Client: The target is an RNA-binding S4 domain-containing protein from Pseudomonadota, possibly just one domain of it: MRLDLFLKFARLFKRRSLAQEVVKDGCVTVNDRVAKPGTPLKVGDRIVITLATRRMELEVAAVAGHQPKKEQAGALFTWVSDARTAPPNELEDDF

The starting nanobody is: QVQLVESGGGLVQAGGSLRLSCAASGSISVSATMGWYRQAPGKQRELVAAIDGLDDIDYADSVKGRFTLSRDNAKNTVYLQMNSLKPEDTAVYYCNVYSKTSYWGQGTQVTVSS

A model of the two together, with the target as the first chain:
Amino acid sequence: MRLDLFLKFARLFKRRSLAQEVVKDGCVTVNDRVAKPGTPLKVGDRIVITLATRRMELEVAAVAGHQPKKEQAGALFTWVSDARTAPPNELEDDF
Amino acid sequence: QVQLVESGGGLVQAGGSLRLSCAASGSISVSATMGWYRQAPGKQRELVAAIDGLDDIDYADSVKGRFTLSRDNAKNTVYLQMNSLKPEDTAVYYCNVYSKTSYWGQGTQVTVSS
């Protein structure tokens, strides 16, 4: 199953094009290697997504041939962690 | 080297609405978090609303249900629709874009009169 489709089917990204952009920007690793949108996934693969204020780590629990219902999207993966940070809250002129 | 241009601030009566806009003058990383902060006189600057690289939006509790953050398809402009404004919403509103570094607008004044 393609990485970009998996990210959309799991409802981690609202659109496949957004998932493709995030992966192309180098924000996603599969088993510690920077991935491509077409990177094949299998059950047990470890995915890390690193964004400016969010780091998600998950394990592939299932693959799907079609988009699951919303309430079943979470069954595609197991959370390892989902960390959020606030953006810096300092003005440059505070010096 | 992103420059942010804010617009839409002003004076409005309580119960009124304003729409703030923030346009970025450069490339914005898809991983970036964009949003609005505000600072009232004598208070600390606080988060109002932010949208992350997954299009997830986080709102301050004081504005939930009244303010709506949105972003255009090109990801270079964010809007803050502010409805049911209260005098407590009076502040300078700052646009923020954060990726590896933070970029801030110069601020736009919002004043809500009773």

How does it sit?

Consultant: All structures and binding outcomes here are computed, not measured, and numbering is sequential along each chain. In CDR1, V30 rests on a target helix, S31 pairs backbones with the target's A52, and T33 hydrogen-bonds to its T53. In CDR2, L54 lies against the target's F13, L51 and M56, while D52 and D56 form salt bridges with its R54. Y98 in CDR3 covers target residues A52, T53, P87 and P88, and the framework meets the target's tail. This design is our first reference.

Client: What happens with V to Q at position 30 and S to L at position 31?

Consultant: Predicted affinity is far lower. No reliable pose emerges to replace the one where V30 touches the target's E21, V22 and D25, and S31 its L51 and A52. Polar glutamine may suit that helix poorly, but either CDR1 mutation could be responsible.

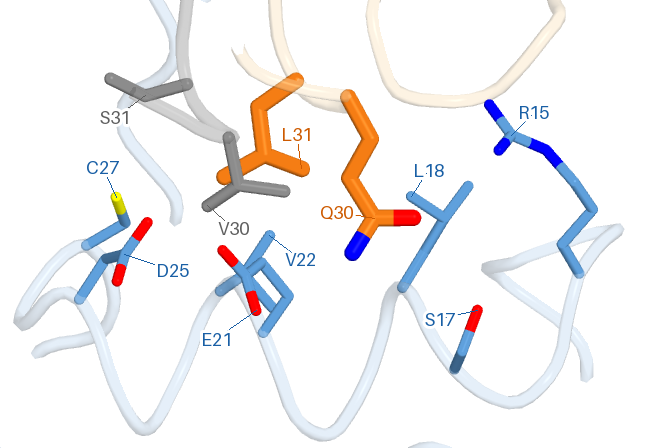
Positions 30 (V to Q) and 31 (S to L) near target E21, V22 and D25, with old side chains gray, new ones orange and target residues blue. Throughout, dashed lines are the polar contacts of just the one model drawn; the text counts only contacts that most of the models share.

Client: And S to F at position 31 with D to E at position 52?

Consultant: This variant is far inferior by the score. It cannot be placed with confidence, so the fate of S31's backbone pairing and D52's salt bridge to target R54 is unknown.

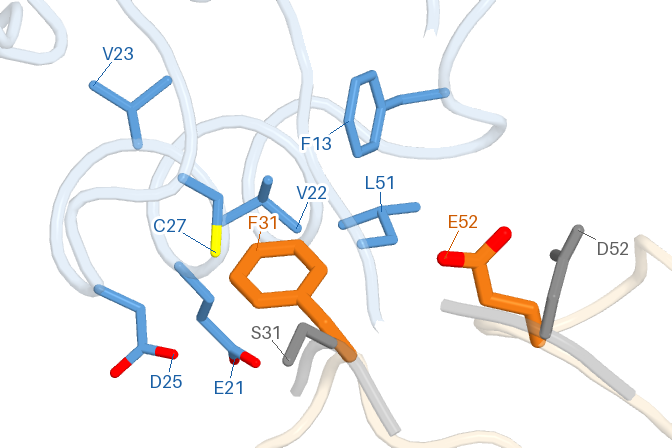
Positions 31 (S to F) and 52 (D to E), laid onto the earlier pose near target D25, C27 and L51.

Client: What about N to T at position 96?

Consultant: Predicted affinity is higher, making this the reference. N96, at the base of CDR3, only grazes the target's P87, and threonine makes no lasting contact. However, framework Y37 gains a hydrogen bond to that proline's backbone and L47 settles against it, so the benefit may be indirect.

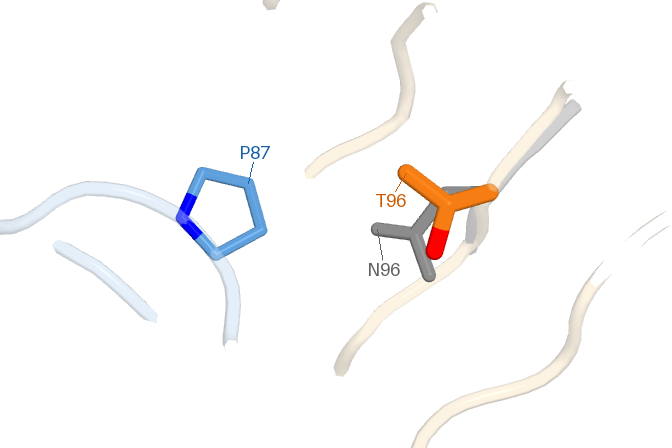
Position 96 (N to T) beside target P87.

Client: Next is S to D at position 29 with V to I at position 30.

Consultant: The pair is superior by the score and carries forward. S29 only skims the target's D25, and D29 has no regular partner. I30 keeps the target's V22 and D25 and trades E21 for L18, plausibly a better hydrophobic match. The binder's K75 also no longer sits near the like-charged target R15. Credit cannot be divided between the mutations.

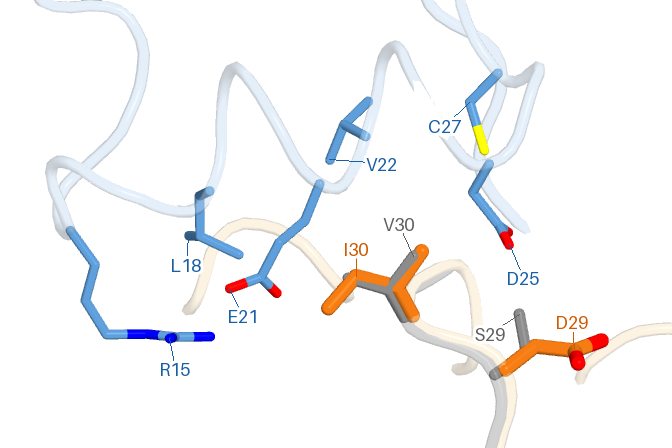
Positions 29 (S to D) and 30 (V to I) near target L18, V22 and D25.

Client: How about G to V at position 53, with T back to N at position 96?

Consultant: Predicted affinity rises, and this becomes the reference. Glycine hardly reaches the target's L18 and L51, whereas valine nestles against both. Nearby, D55 gains a salt bridge to target K14, and I57 a backbone hydrogen bond to target R84. N96 has no persistent contact, and Y37 loses its bond to target P87. Filling a hydrophobic gap is the likely benefit, though valine is not tested alone.

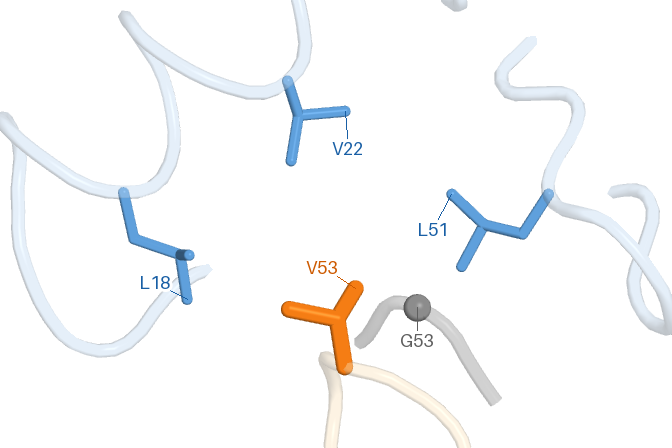
Position 53 (G to V) near target L18, V22 and L51.

Client: What of D to Y at position 52 and Y to R at position 98?

Consultant: By the score it is far inferior, with no dependable pose. It removes both an acid paired with target R54 and a ring lying on the target's P87 and P88. Aromatic rings stack well on prolines, so either loss could matter.

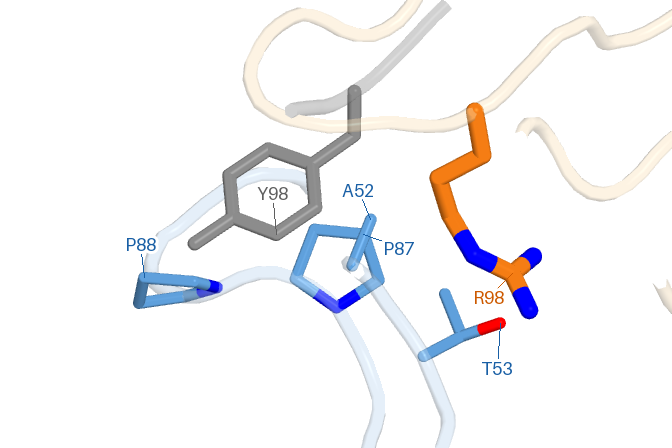
Position 98 (Y to R) near target A52, T53, P87 and P88.

Client: Suppose we take T to S at position 33 and L to D at position 54?

Consultant: Predicted affinity is lower. The binder adopts another pose, with residue 33 leaving the target's T53 for its E71 and Q72. D54 holds none of leucine's contacts, probably because a charge is ill suited to the target's greasy F13, L51 and M56.

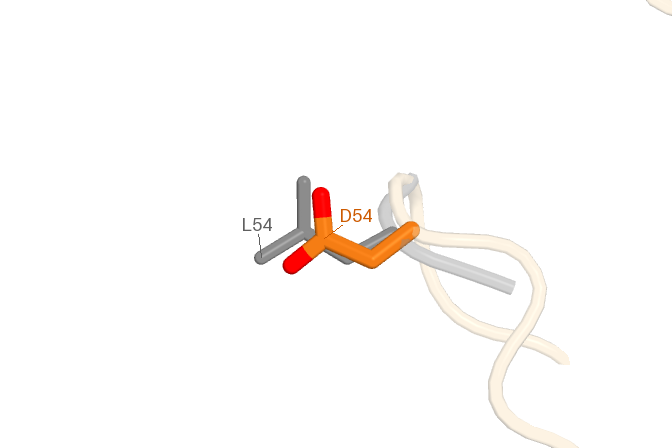
Position 54 (L to D), with the old binder laid onto the new pose and no target residue close enough to draw.

Client: And A to V at position 32 with L to W at position 54?

Consultant: Predicted affinity falls sharply, and no trustworthy pose remains. Tryptophan may be too large for leucine's hydrophobic site, though valine could also disturb CDR1, where A32 just brushes the target's A52.

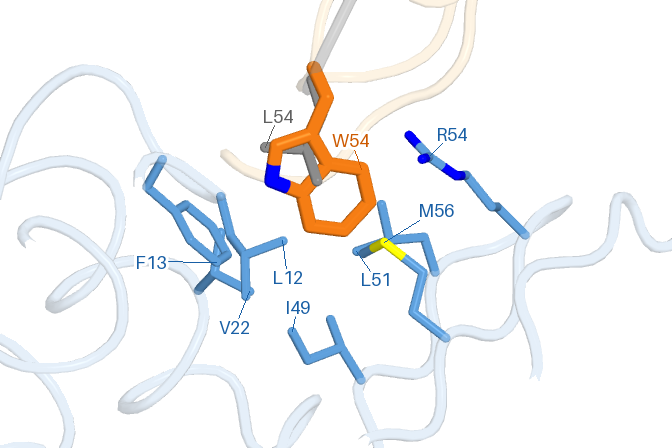
Position 54 (L to W), laid onto the earlier pose near target F13, L51 and M56.

Client: What does M to W at position 34 do, alongside D to K at position 56?

Consultant: That variant is inferior by the score. Neither residue at 34 engages the target consistently. In the reference, D56 forms a salt bridge with target R84. K56 still leans on target R54 but brings a positive charge near R84, and I57's backbone bond disappears. Repulsion is a reasonable explanation, although tryptophan may also strain the fold.

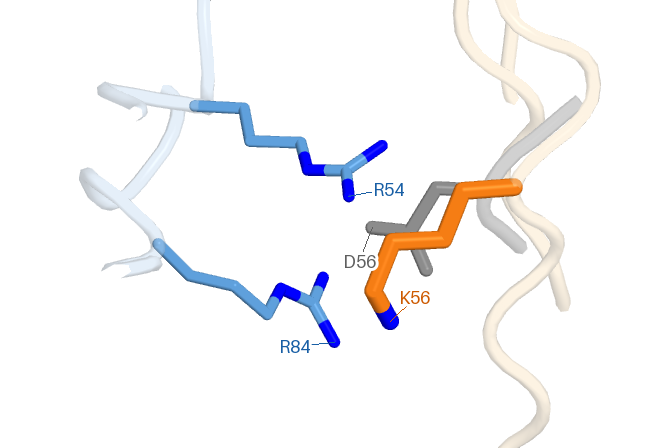
Position 56 (D to K) near target R54 and R84.

Client: How do S to Y at position 31 and D to E at position 58 fare?

Consultant: Predicted affinity is essentially unchanged, and the reference stays. Y31 preserves the backbone pairing with target A52 and adds contact with target C27, so a large residue can fit here. E58 gives up aspartate's salt bridge to target R84, while D52's bridge and I57's backbone bond also go. Gains and losses may cancel.

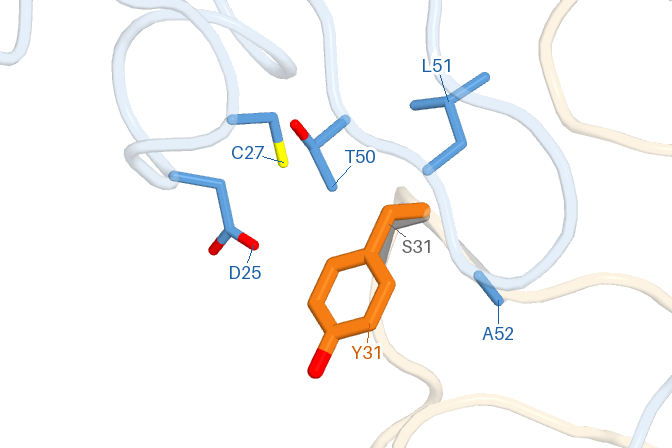
Position 31 (S to Y) near target C27, L51 and A52.

Client: What about Y to M at position 98 and S to D at position 99?

Consultant: These are far inferior by the score. Methionine retains the target's T53 and P87 but loses A52 and P88. Residue 99 scarcely meets target A52 either way, which suggests that the missing ring is the larger cost.

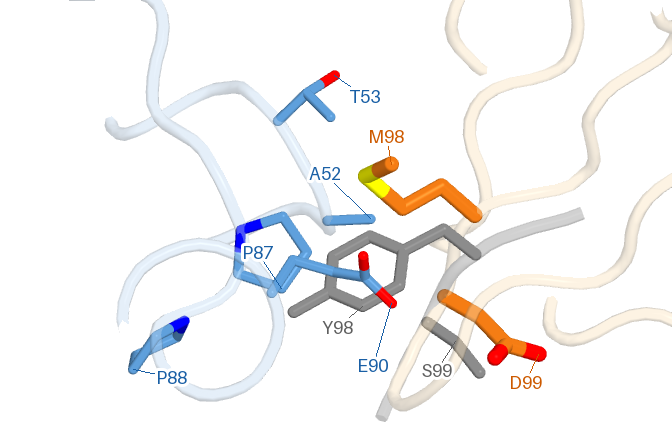
Positions 98 (Y to M) and 99 (S to D) near target A52, T53, P87 and P88.

Client: And D to E at both positions 56 and 58?

Consultant: Predicted affinity is lower. E56 still pairs with the target's R84 but no longer rests on R54, and E58 disengages. D52's bridge and I57's backbone bond are lost again. The charges are the same, so side-chain length seems to matter in this part of CDR2.

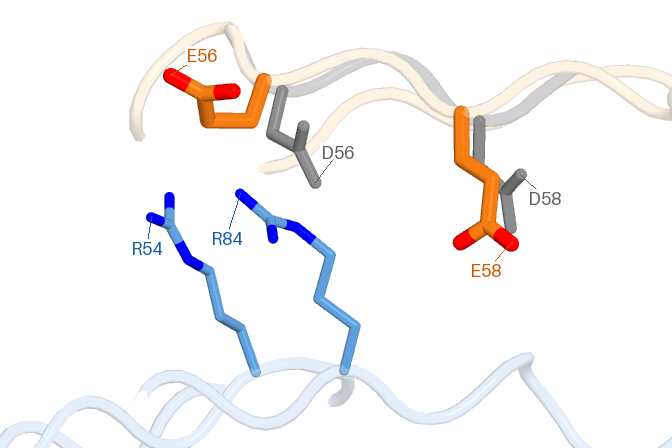
Positions 56 and 58 (both D to E) near target R54 and R84.

Client: Then S to N at position 31 with L to P at position 54?

Consultant: The result is far inferior by the score. The pose changes, and neither residue keeps hold of the target, though both originally touch its L51. Proline has less reach than leucine and may distort CDR2, but asparagine could contribute too.

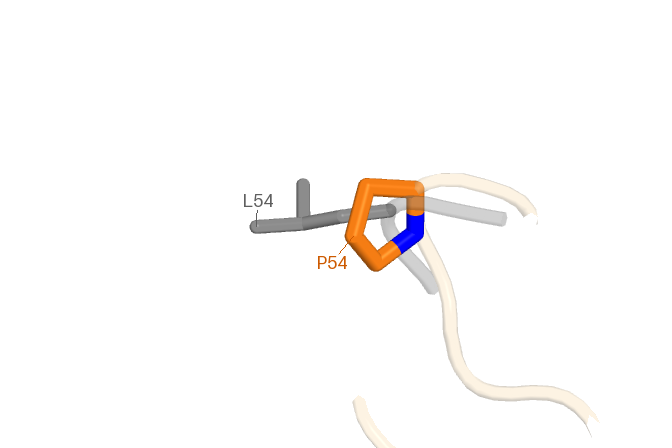
Position 54 (L to P), with the old binder laid onto the new pose and no target residue close enough to draw.

Client: What follows from S to L at position 31 and T to V at position 33?

Consultant: Predicted affinity drops. L31 leaves the target's L51 and A52 for V22, D25 and C27, while I30 loses V22. V33 still touches target T53 but lacks the hydroxyl to bond with it. Losing the hydrogen bonds at both positions probably outweighs the new packing.

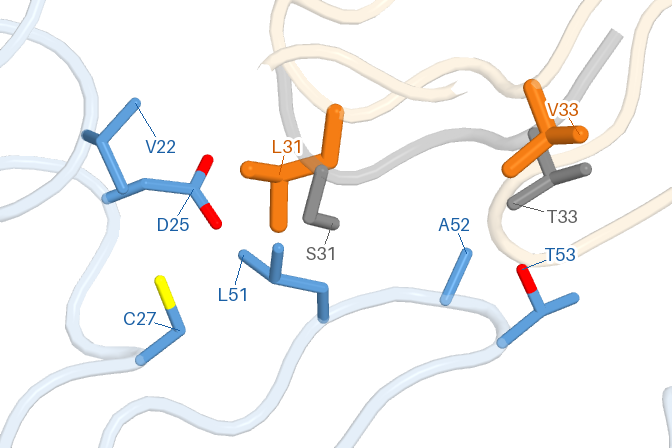
Positions 31 (S to L) and 33 (T to V) near target V22, C27, A52 and T53.

Client: What about D to E at position 52 alone?

Consultant: It is inferior by the score. Glutamate keeps the salt bridge to target R54 and even adds packing there, so the contacts do not explain the decline.

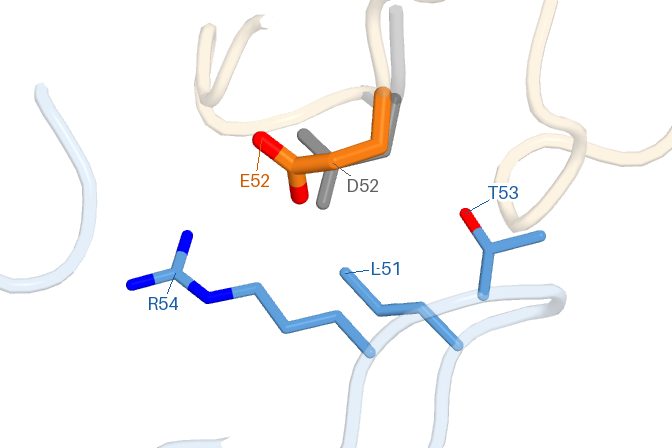
Position 52 (D to E) near target L51, T53 and R54.

Client: And L to M at position 54 with Y to T at position 98?

Consultant: Predicted affinity is much lower. M54 keeps leucine's partners and adds target L12, but T98 loses the target's A52 and P88, as methionine does there. D56 also switches its bridge from target R84 to R54, and I57's backbone bond goes. I suspect the lost tyrosine most, though it is not isolated.

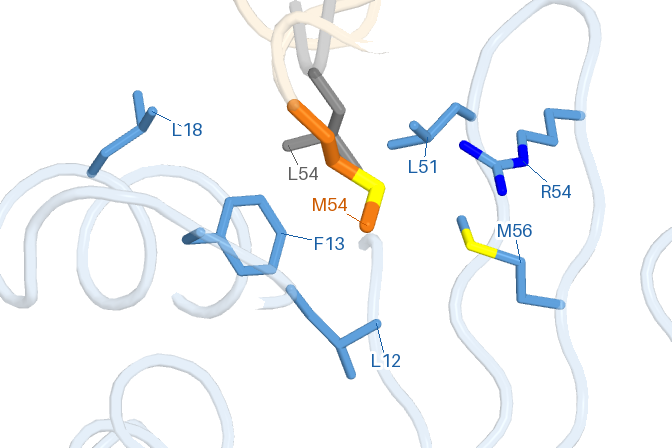
Position 54 (L to M) near target L12, F13, L51 and M56.

Client: Which design is best overall?

Consultant: The one carrying S to D at position 29, V to I at position 30 and G to V at position 53, with N96 restored. It is far superior to the start by the score, and its predicted interface is confident.

Its sequence is: QVQLVESGGGLVQAGGSLRLSCAASGSIDISATMGWYRQAPGKQRELVAAIDVLDDIDYADSVKGRFTLSRDNAKNTVYLQMNSLKPEDTAVYYCNVYSKTSYWGQGTQVTVSS

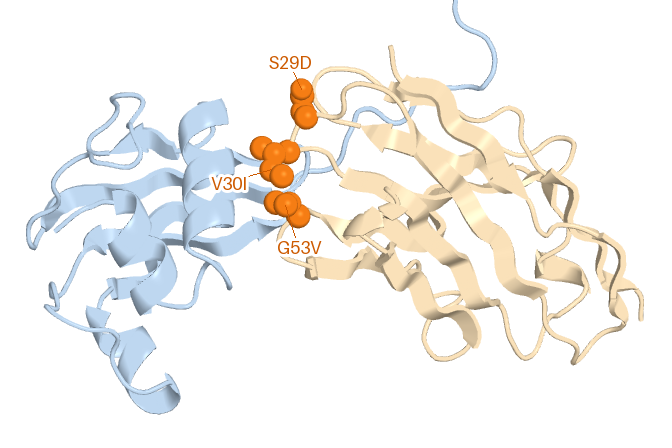
The final complex, with the target pale blue, the binder pale orange and side chains that differ from the start as orange spheres.

Client: So what does this target want from a binder?

Consultant: The predictions favor moderately sized hydrophobic side chains, namely I30, V53 and L54, against the target's F13, L18, V22, L51 and M56. They favor aspartates at binder positions 52, 55, 56 and 58, facing the target's K14, R54 and R84. Position 31 should keep its backbone pairing with target A52, as serine and tyrosine do, T33 its hydrogen bond to target T53, and Y98 its ring on the target's prolines.

They argue against glutamate at 52 and, less firmly because these mutations come in pairs, against lysine or glutamate at 56, aspartate, proline or tryptophan at 54, and giving up the tyrosine at 98.